Fitting a nanobody to an autophagy-related protein

The chemical problem at this site was to cover a greasy patch surrounded by charges. The target, an ATG8-family autophagy protein, offered an exposed strand edge flanked by hydrophobic side chains, with lysines, arginines and a few acids around the rim. A binder had to reconcile backbone hydrogen bonding, side-chain packing and charge pairing in a small space.

Target sequence: MARTSFKMEHDLEKRQSESARIRDKYPDRIPVIVEKAGKTDVPEIDKKKYLVPADLTVGQFVYVVRKRIKLSPEKAIFVFVKNTLPPTASLMSAIYEENKDEDGFLYMTYSGENTFGSA

Starting nanobody: EVQLQESGGGLVQAGGSLRLSCAASGRTFIILVMGWFRQAPGKEREFVAEIKLSGGKTYYADSVKGRFTISRDNAKNTVYLQMNSLKPEDTAVYYCAAREPFLFDFDYWGQGTQVTVSS

Predicted starting complex, target first:
Amino acid sequence: MARTSFKMEHDLEKRQSESARIRDKYPDRIPVIVEKAGKTDVPEIDKKKYLVPADLTVGQFVYVVRKRIKLSPEKAIFVFVKNTLPPTASLMSAIYEENKDEDGFLYMTYSGENTFGSA
Amino acid sequence: EVQLQESGGGLVQAGGSLRLSCAASGRTFIILVMGWFRQAPGKEREFVAEIKLSGGKTYYADSVKGRFTISRDNAKNTVYLQMNSLKPEDTAVYYCAAREPFLFDFDYWGQGTQVTVSS
């Protein structure tokens, strides 16, 4: 069940250790956590942890998320970083460096609504 | 369903060589990352090597660099681990594993094949 956030499931030291190990092993990749925003009418994602090419654009990653949740073609999805919609043309590496958490992961939330933080 | 089947394990003297094979069958993913892990008695399972089927990029644990080579045959959906200059410390059950390209964790596992390196 995806109600429990990644931060609730794992303490800070373990999250820091995992992100550091992954960045060392895959320097051309970024570690991303994807979670569903509150109560929105889109499917739950089945996997939270992603290892994303640094040169992928935000728009390309949104497509990956869309495919992962098997969203109906007529429904929109919005992916937020710190409650803000990042530009789709931005590189994931640029978003990561500006927005990474203290634990070394980039956190992204998705919603069917263009309003962040809604529950 | 993805099924992974290892073969090629056995008993070998230190300094010798073995080649492990892993045949993948079942449900097809466009791009899989294939890898090898090993587990010695009383120890945690550890990463050995991985290869992207697309592009052929490889990664190795430091303990096996220069001695082990991972390779693939896309026509046969088979991944190989060539193990040279074997040491008693390489004794373990070797597991084939697979993950989807953008995921952190390996979710598909074989049954394992025993490799025993005698001094």
């Amino acid at each position: 069940m995806a109600r429990t956030s990644f931060k609730m499931e794992h303490d800070l030291e373990k999250r820091q250790s995992e992100s550091a190990r992954i960045r060392d092993k895959y320097p051309d990749r970024i570690p991303v956590i994807v979670e569903k925003a509150g109560k929105t009418d889109v499917p739950e994602i089945d996997k939270k942890k992603y290892l994303v090419p640094a040169d992928l654009t935000v728009g390309q990653f949104v497509y990956v998320v869309r495919k992962r949740i098997k969203l109906s073609p007529e429904k929109a999805i919005f992916v937020f970083v710190k409650n803000t919609l990042p530009p789709t043309a931005s590189l994931m590496s640029a978003i990561y460096e500006e927005n990474k958490d203290e634990d070394g992961f980039l956190y992204m939330t998705y919603s069917g609504e263009n309003t962040f933080g809604s529950a | 369903e993805v099924q992974l089947q290892e073969s090629g394990g056995g008993l070998v003297q230190a300094g010798g060589s073995l080649r492990l094979s892993c045949a993948a069958s079942g449900r097809t993913f466009i791009i899989l990352v294939m890898g090898w892990f090993r587990q010695a008695p009383g120890k945690e399972r550890e990463f050995v090597a991985e290869i992207k089927l697309s592009g052929g990029k490889t990664y190795y644990a430091d303990s096996v660099k220069g001695r082990f080579t991972i390779s693939r045959d896309n026509a046969k959906n088979t991944v190989y681990l060539q193990m040279n200059s074997l040491k008693p410390e390489d004794t373990a059950v070797y597991y084939c594993a697979a993950r989807e390209p953008f995921l952190f964790d390996f979710d598909y596992w074989g049954q394992g094949t025993q490799v025993t390196v005698s001094s």

All structures and binding effects described here were computed, and none was measured. Residues are numbered sequentially along each chain, without an antibody numbering scheme.

In the starting model, the binder's CDR3 ran along target strand residues K49 to L51, while its CDR2 faced target K25, Y26, D28 and R29. Each mutant was built on, and compared with, the current lead, meaning the best design up to that point.

1. The first mutant combined P101Q, F102L and F104G in CDR3. P101 had grazed target R29 and L51, F102 had rested on P53, L56 and V64, and F104 had sat among E18, I22, P31, K49, Y50 and F105. The predicted effect was strongly negative, and the starting design stayed. No reliable bound structure emerged. Losing both rings probably removed much of the hydrophobic contact, though the three swaps could not be separated.

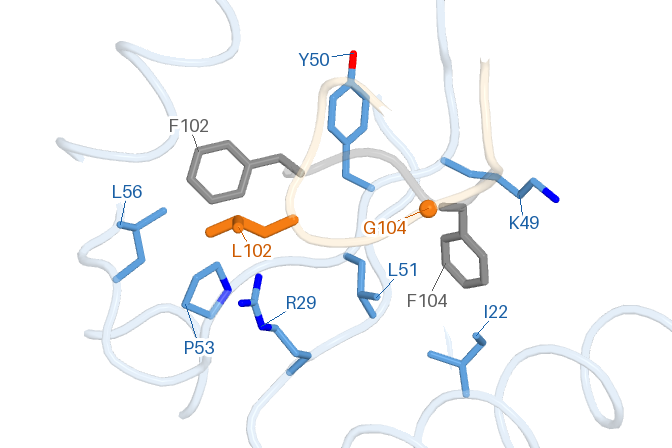
F104G and F102L laid onto the earlier pose near target I22, K49, Y50, L51, P53 and L56, with old side chains gray, new ones orange and target residues blue. Only one of the repeated predictions is pictured each time, with dashes for its possible hydrogen bonds; the text goes by what most predictions agree on, which may be fewer bonds.

2. Next came K57S, F102L and F104R. Binder K57 had formed a salt bridge with target D28, and the two phenylalanines had flanked the target strand. This mutant was far less likely to bind, by the model, and was dropped. Its placement was uncertain. Pushing arginine into a greasy pocket beside target K49 was a plausible cost, but the other swaps may have contributed.

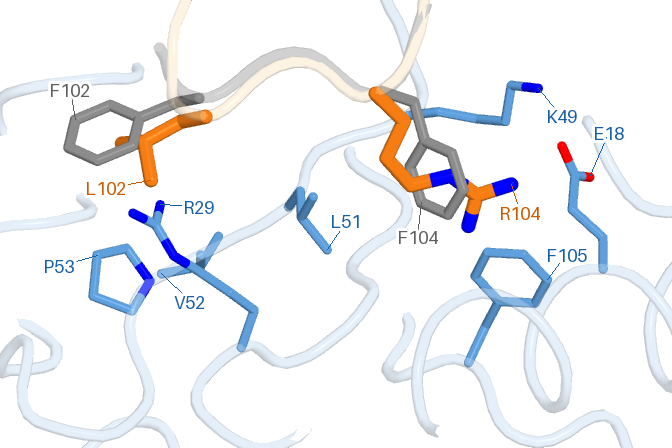
F104R and F102L laid onto the earlier pose, with target E18, K49, L51, P53 and F105.

3. F104L was tried alone, replacing the ring in the pocket lined by target I22, P31 and F105. It was predicted to improve binding and became the current lead. Leucine touched target I22, K49, Y50 and L51 and kept the backbone hydrogen bond to K49, while losing contact with E18, P31 and F105. The pocket apparently did not require an aromatic ring, and an aliphatic chain may have fitted more comfortably.

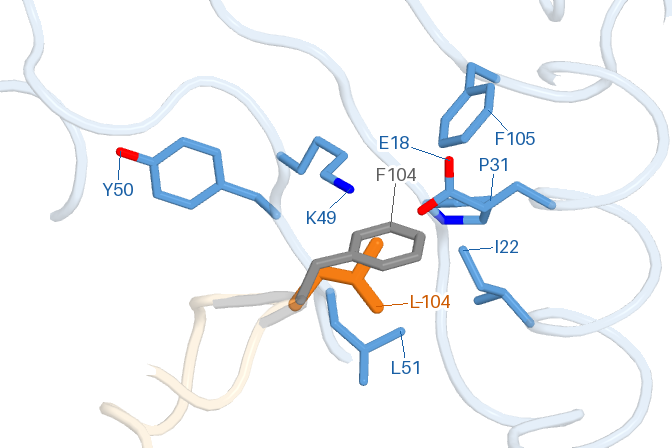
F104L among target E18, I22, P31, K49, Y50, L51 and F105.

4. L103W enlarged the binder residue lying against target K47, Y50 and R68. It came out far behind in the prediction, so leucine stayed. The model could not settle on a complex. An indole was probably too bulky for the space between those long target side chains.

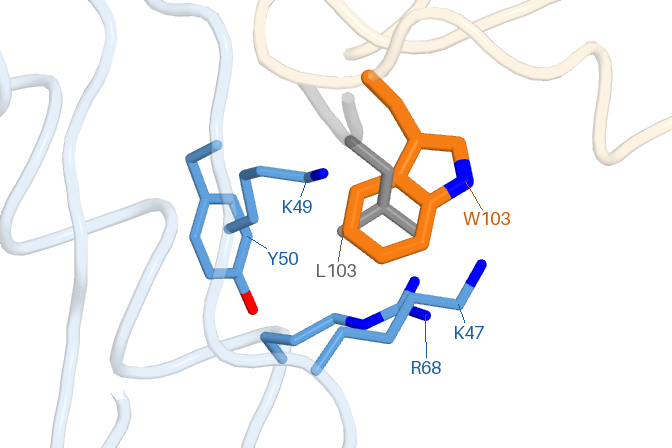
L103W beside target K47, K49, Y50 and R68.

5. P101H replaced the CDR3 proline that had only brushed target R29 and L51. The mutant was predicted to bind better and took over as the current lead. Histidine made no persistent contact with the target, so the contacts did not explain the gain. Removing proline's backbone constraint might have helped the loop settle.

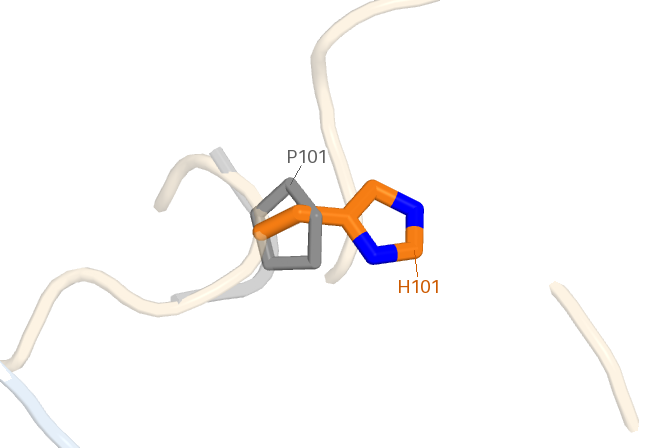
P101H, with no target residue close enough to be drawn.

6. E50Y changed the CDR2 glutamate that had formed a salt bridge with target K25 and a hydrogen bond with Y26. The swap was predicted to impair binding severely and was not kept. No dependable pose was found. Tyrosine could still hydrogen bond in principle, but it was larger and lacked the negative charge, which likely cost the pairing with K25.

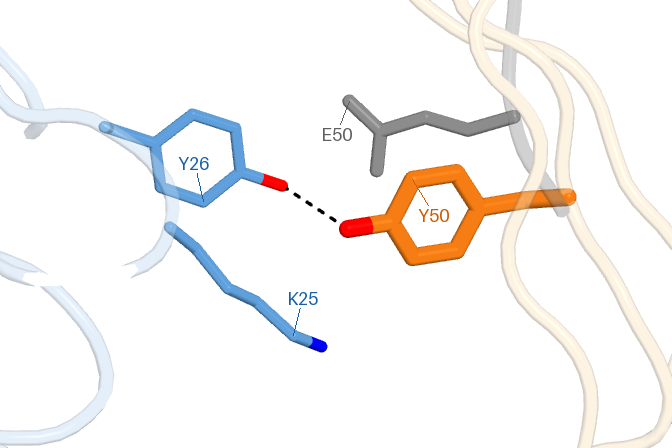
E50Y facing target K25 and Y26.

7. F102T put a small polar residue where the ring had covered target P53, L56 and V64, next to a backbone hydrogen bond with L51. The predicted effect was sharply negative, and the current lead stood. The binding mode became uncertain, presumably because threonine was too short and polar to fill this hydrophobic site.

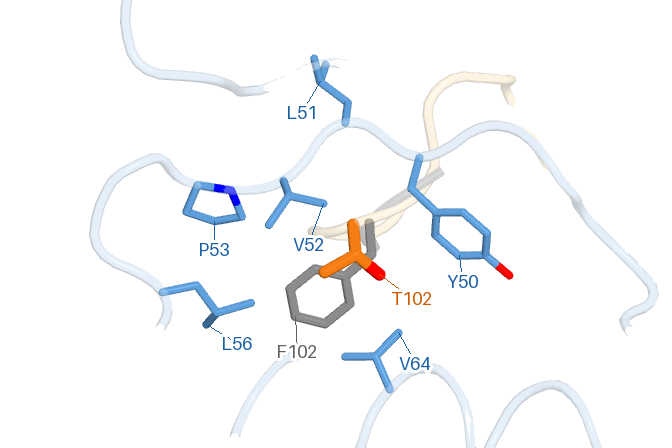
F102T near target Y50, L51, V52, P53, L56 and V64.

8. L103Y, D105Q and D107W went in together. L103 had lain against target K47, Y50 and R68. D105 had paired with K49, despite sitting near the like-charged E18, and D107 with K47. The mutant was predicted to bind much worse and was discarded. It gave no trustworthy complex. Both the added bulk and the removal of acids facing lysines were reasonable suspects.

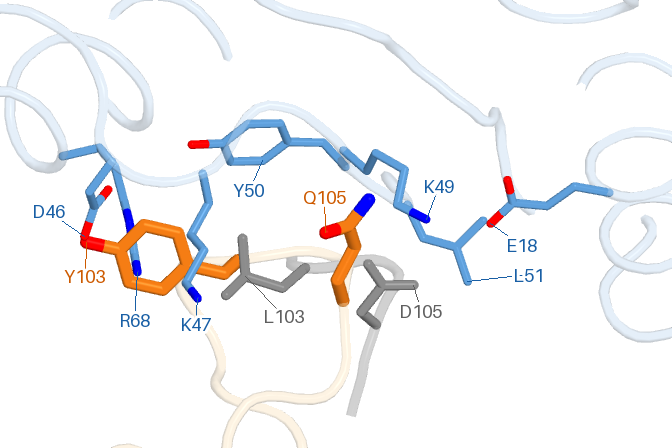
L103Y and D105Q laid onto the earlier pose, with target E18, K47, K49, Y50 and R68.

9. This mutant carried R99T, L104T and D107Y. R99 had lightly touched target Y26 and L51, L104 had contacted I22, K49 and Y50, and D107 had paired with K47. It fell far behind in the prediction, and none of the swaps was retained. Its bound position was unresolved. A polar group in the pocket and the loss of an acid could each have hurt.

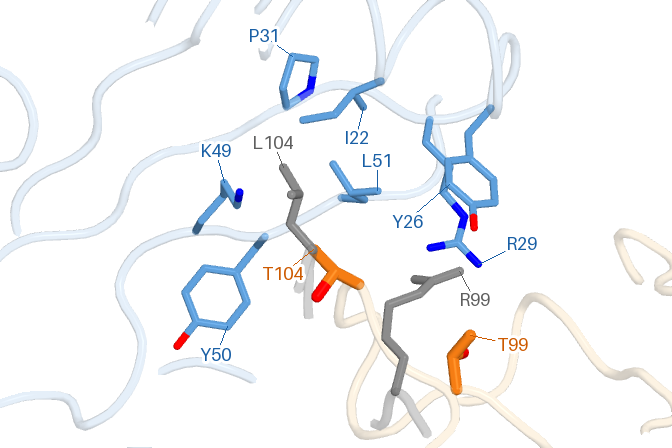
L104T and R99T near target I22, Y26, P31, K49, Y50 and L51.

10. L103F placed a plain phenyl ring where leucine had met target K47, Y50 and R68. By the model, binding became much less likely, so L103 remained. Phenylalanine reached the same target residues, but binder Y59 lost its packing on target Y26. Accommodating the ring may have shifted the whole nanobody, consistent with the tryptophan result.

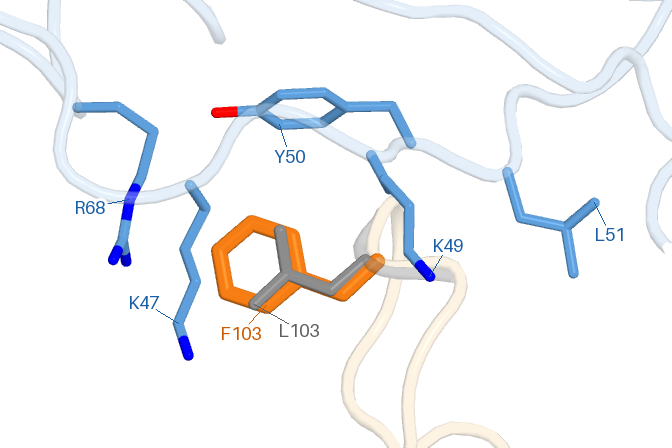
L103F with target K47, K49, Y50, L51 and R68.

11. F102I exchanged the ring on target P53, L56 and V64 for a branched hydrophobic chain. This was predicted to impair binding greatly, and F102 was kept. Isoleucine preserved the backbone bond to L51 and touched Y50, V52 and V64, but no longer reached P53 or L56. Binder Y59 also lost contact with target Y26. As with threonine, the missing length and flat face seemed to matter.

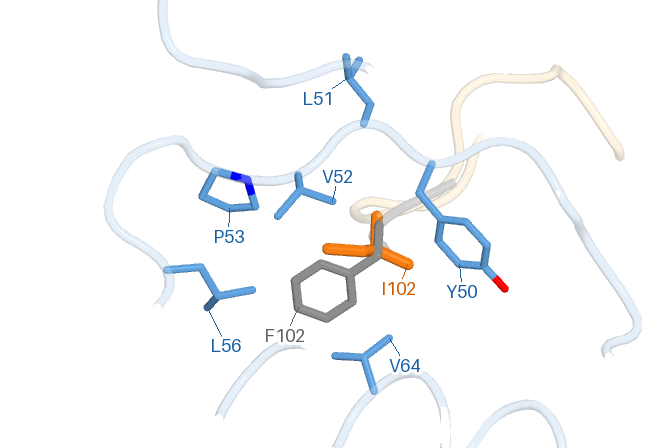
F102I with target Y50, L51, V52, P53, L56 and V64.

12. Y59M, F102Y and L104M were combined. Y59 had leaned on target K25 and Y26, F102 on P53, L56 and V64, and L104 on I22, K49 and Y50. The mutant came out ahead in the prediction and became the current lead. M59 and Y102 kept their predecessors' contacts, while M104 added P31, L51 and F105. Flexible methionine may have filled the pocket more completely, but no swap could be credited individually.

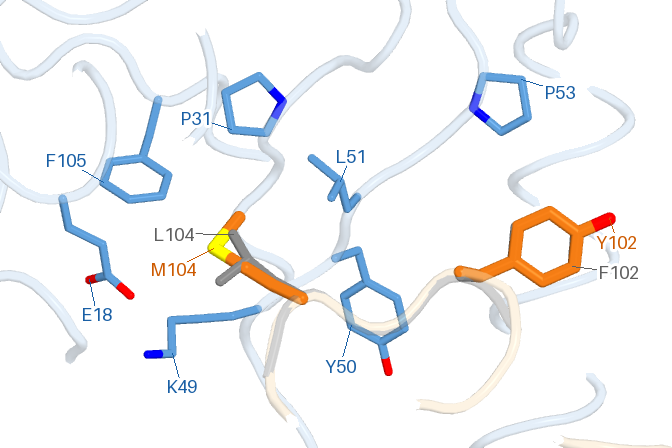
L104M and F102Y with target E18, P31, K49, Y50, L51, P53 and F105.

13. L32W enlarged a CDR1 residue that had just skimmed target R29. The predicted effect was negative, and the swap was left out. Tryptophan packed against target Y26, R29 and L51. Binder R99 now touched Y26 too, but also lay close to target K25. Repulsion between those positive charges may have outweighed the extra packing.

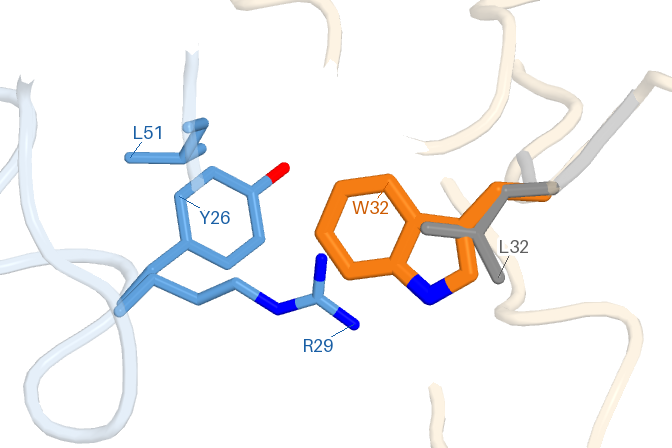
L32W beside target Y26, R29 and L51.

14. L103I moved the branch point of the side chain against target K47, Y50 and R68. Predicted binding was essentially unchanged, and the current lead kept leucine. Isoleucine made the same contacts, suggesting that either aliphatic shape suited a space of this size.

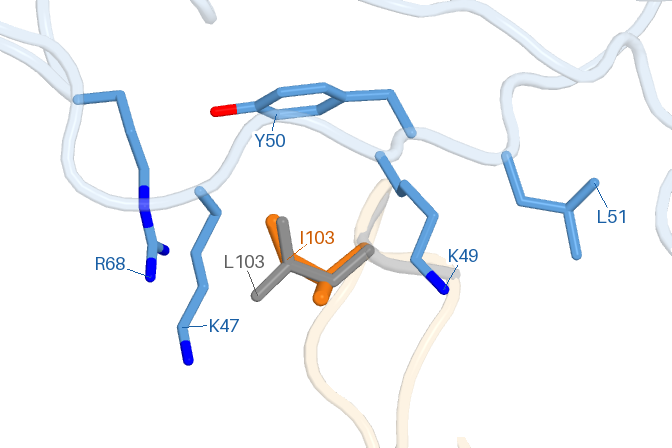
L103I with target K47, K49, Y50, L51 and R68.

15. R99H, Y102F and M104A were tested together. R99 had brushed target Y26 and L51, Y102 had covered P53, L56 and V64, and M104 had filled the pocket by I22, P31 and F105. The mutant was predicted to bind far worse and was set aside. H99 kept the glancing contacts, F102 lost L56, and A104 touched only K49 and L51. Both backbone bonds survived, but binder E50 and M59 stopped packing on target Y26. Since earlier leads had carried F102, the emptied pocket was the likeliest cause, though it was not isolated.

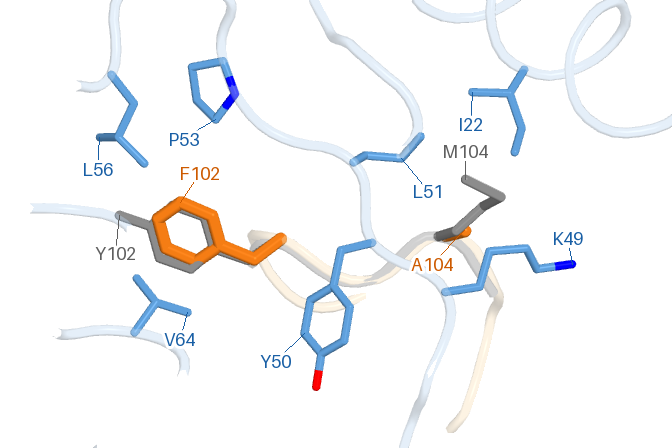
M104A and Y102F with target I22, K49, Y50, L51, P53, L56 and V64.

16. L103G removed the side chain lying on target K47, Y50 and R68. It was less likely to bind, by the model, and was not adopted. Glycine made only faint contact with K49 and L51. Lost packing and a looser backbone probably explained the drop, which was milder than with the aromatic swaps here.

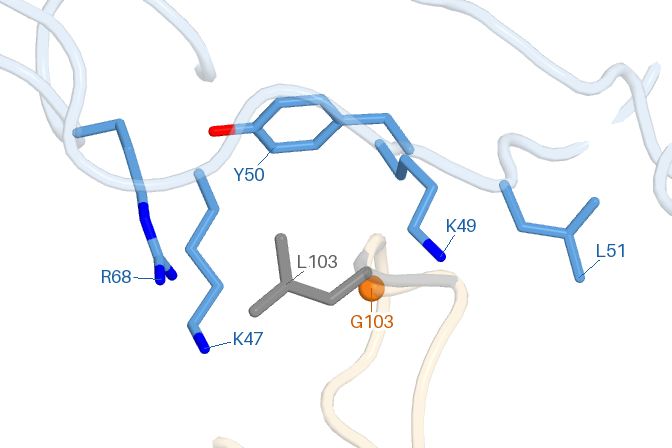
L103G near target K47, K49, Y50, L51 and R68.

17. E50V put a small hydrophobic residue in place of the glutamate bonded to target K25 and Y26. It finished well behind in the prediction, by a large margin, so E50 stayed. Valine had no lasting target contact. Together with E50Y, this suggested that the carboxylate itself was important.

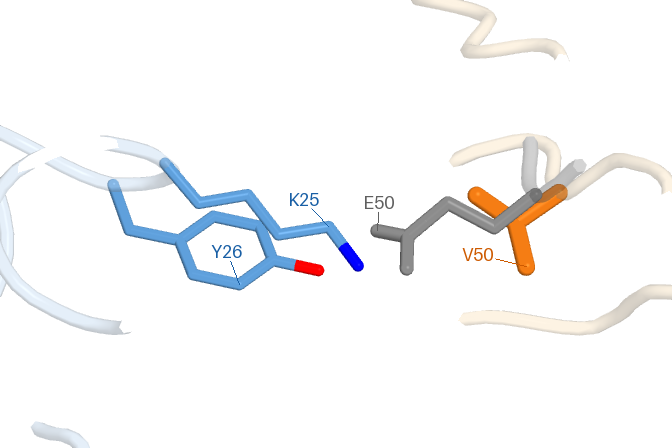
E50V opposite target K25 and Y26.

The best design overall was mutant 12, which carried Y59M, P101H, F102Y and F104M relative to the start. It was predicted to bind far better than the starting nanobody, with a confidently modelled interface.

Final nanobody: EVQLQESGGGLVQAGGSLRLSCAASGRTFIILVMGWFRQAPGKEREFVAEIKLSGGKTMYADSVKGRFTISRDNAKNTVYLQMNSLKPEDTAVYYCAAREHYLMDFDYWGQGTQVTVSS

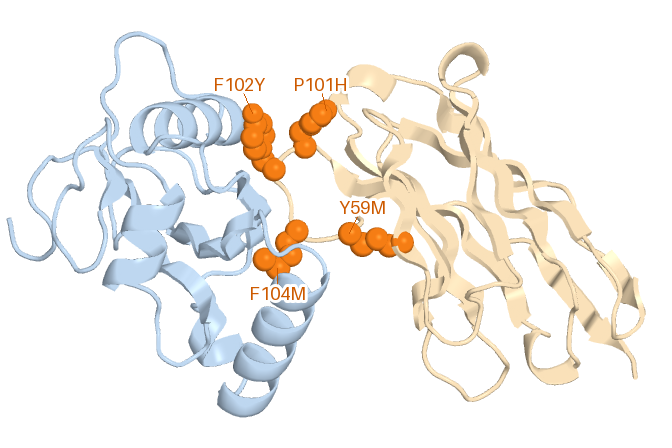
The whole final complex, with the target pale blue, the binder pale orange and the side chains that differ from the start as orange spheres.

The predictions favored a CDR3 that paired its backbone with target K49 and L51 and matched side-chain shape at binder positions 102 to 104. They favored an aromatic ring at 102, tyrosine or phenylalanine, over target P53, L56 and V64. Position 103 suited leucine or isoleucine, with glycine and especially aromatics disfavored. At 104, leucine beat phenylalanine and methionine featured in the best design, whereas tiny, polar or charged residues appeared only in poorly ranked combinations.

Around that core, the predictions favored keeping binder E50 against target K25 and Y26. Binder E100, D105 and D107 paired with target R68, K49 and K47, though none was tested alone. Histidine was preferred to proline at 101, and tryptophan at 32 was best avoided despite its extra contacts.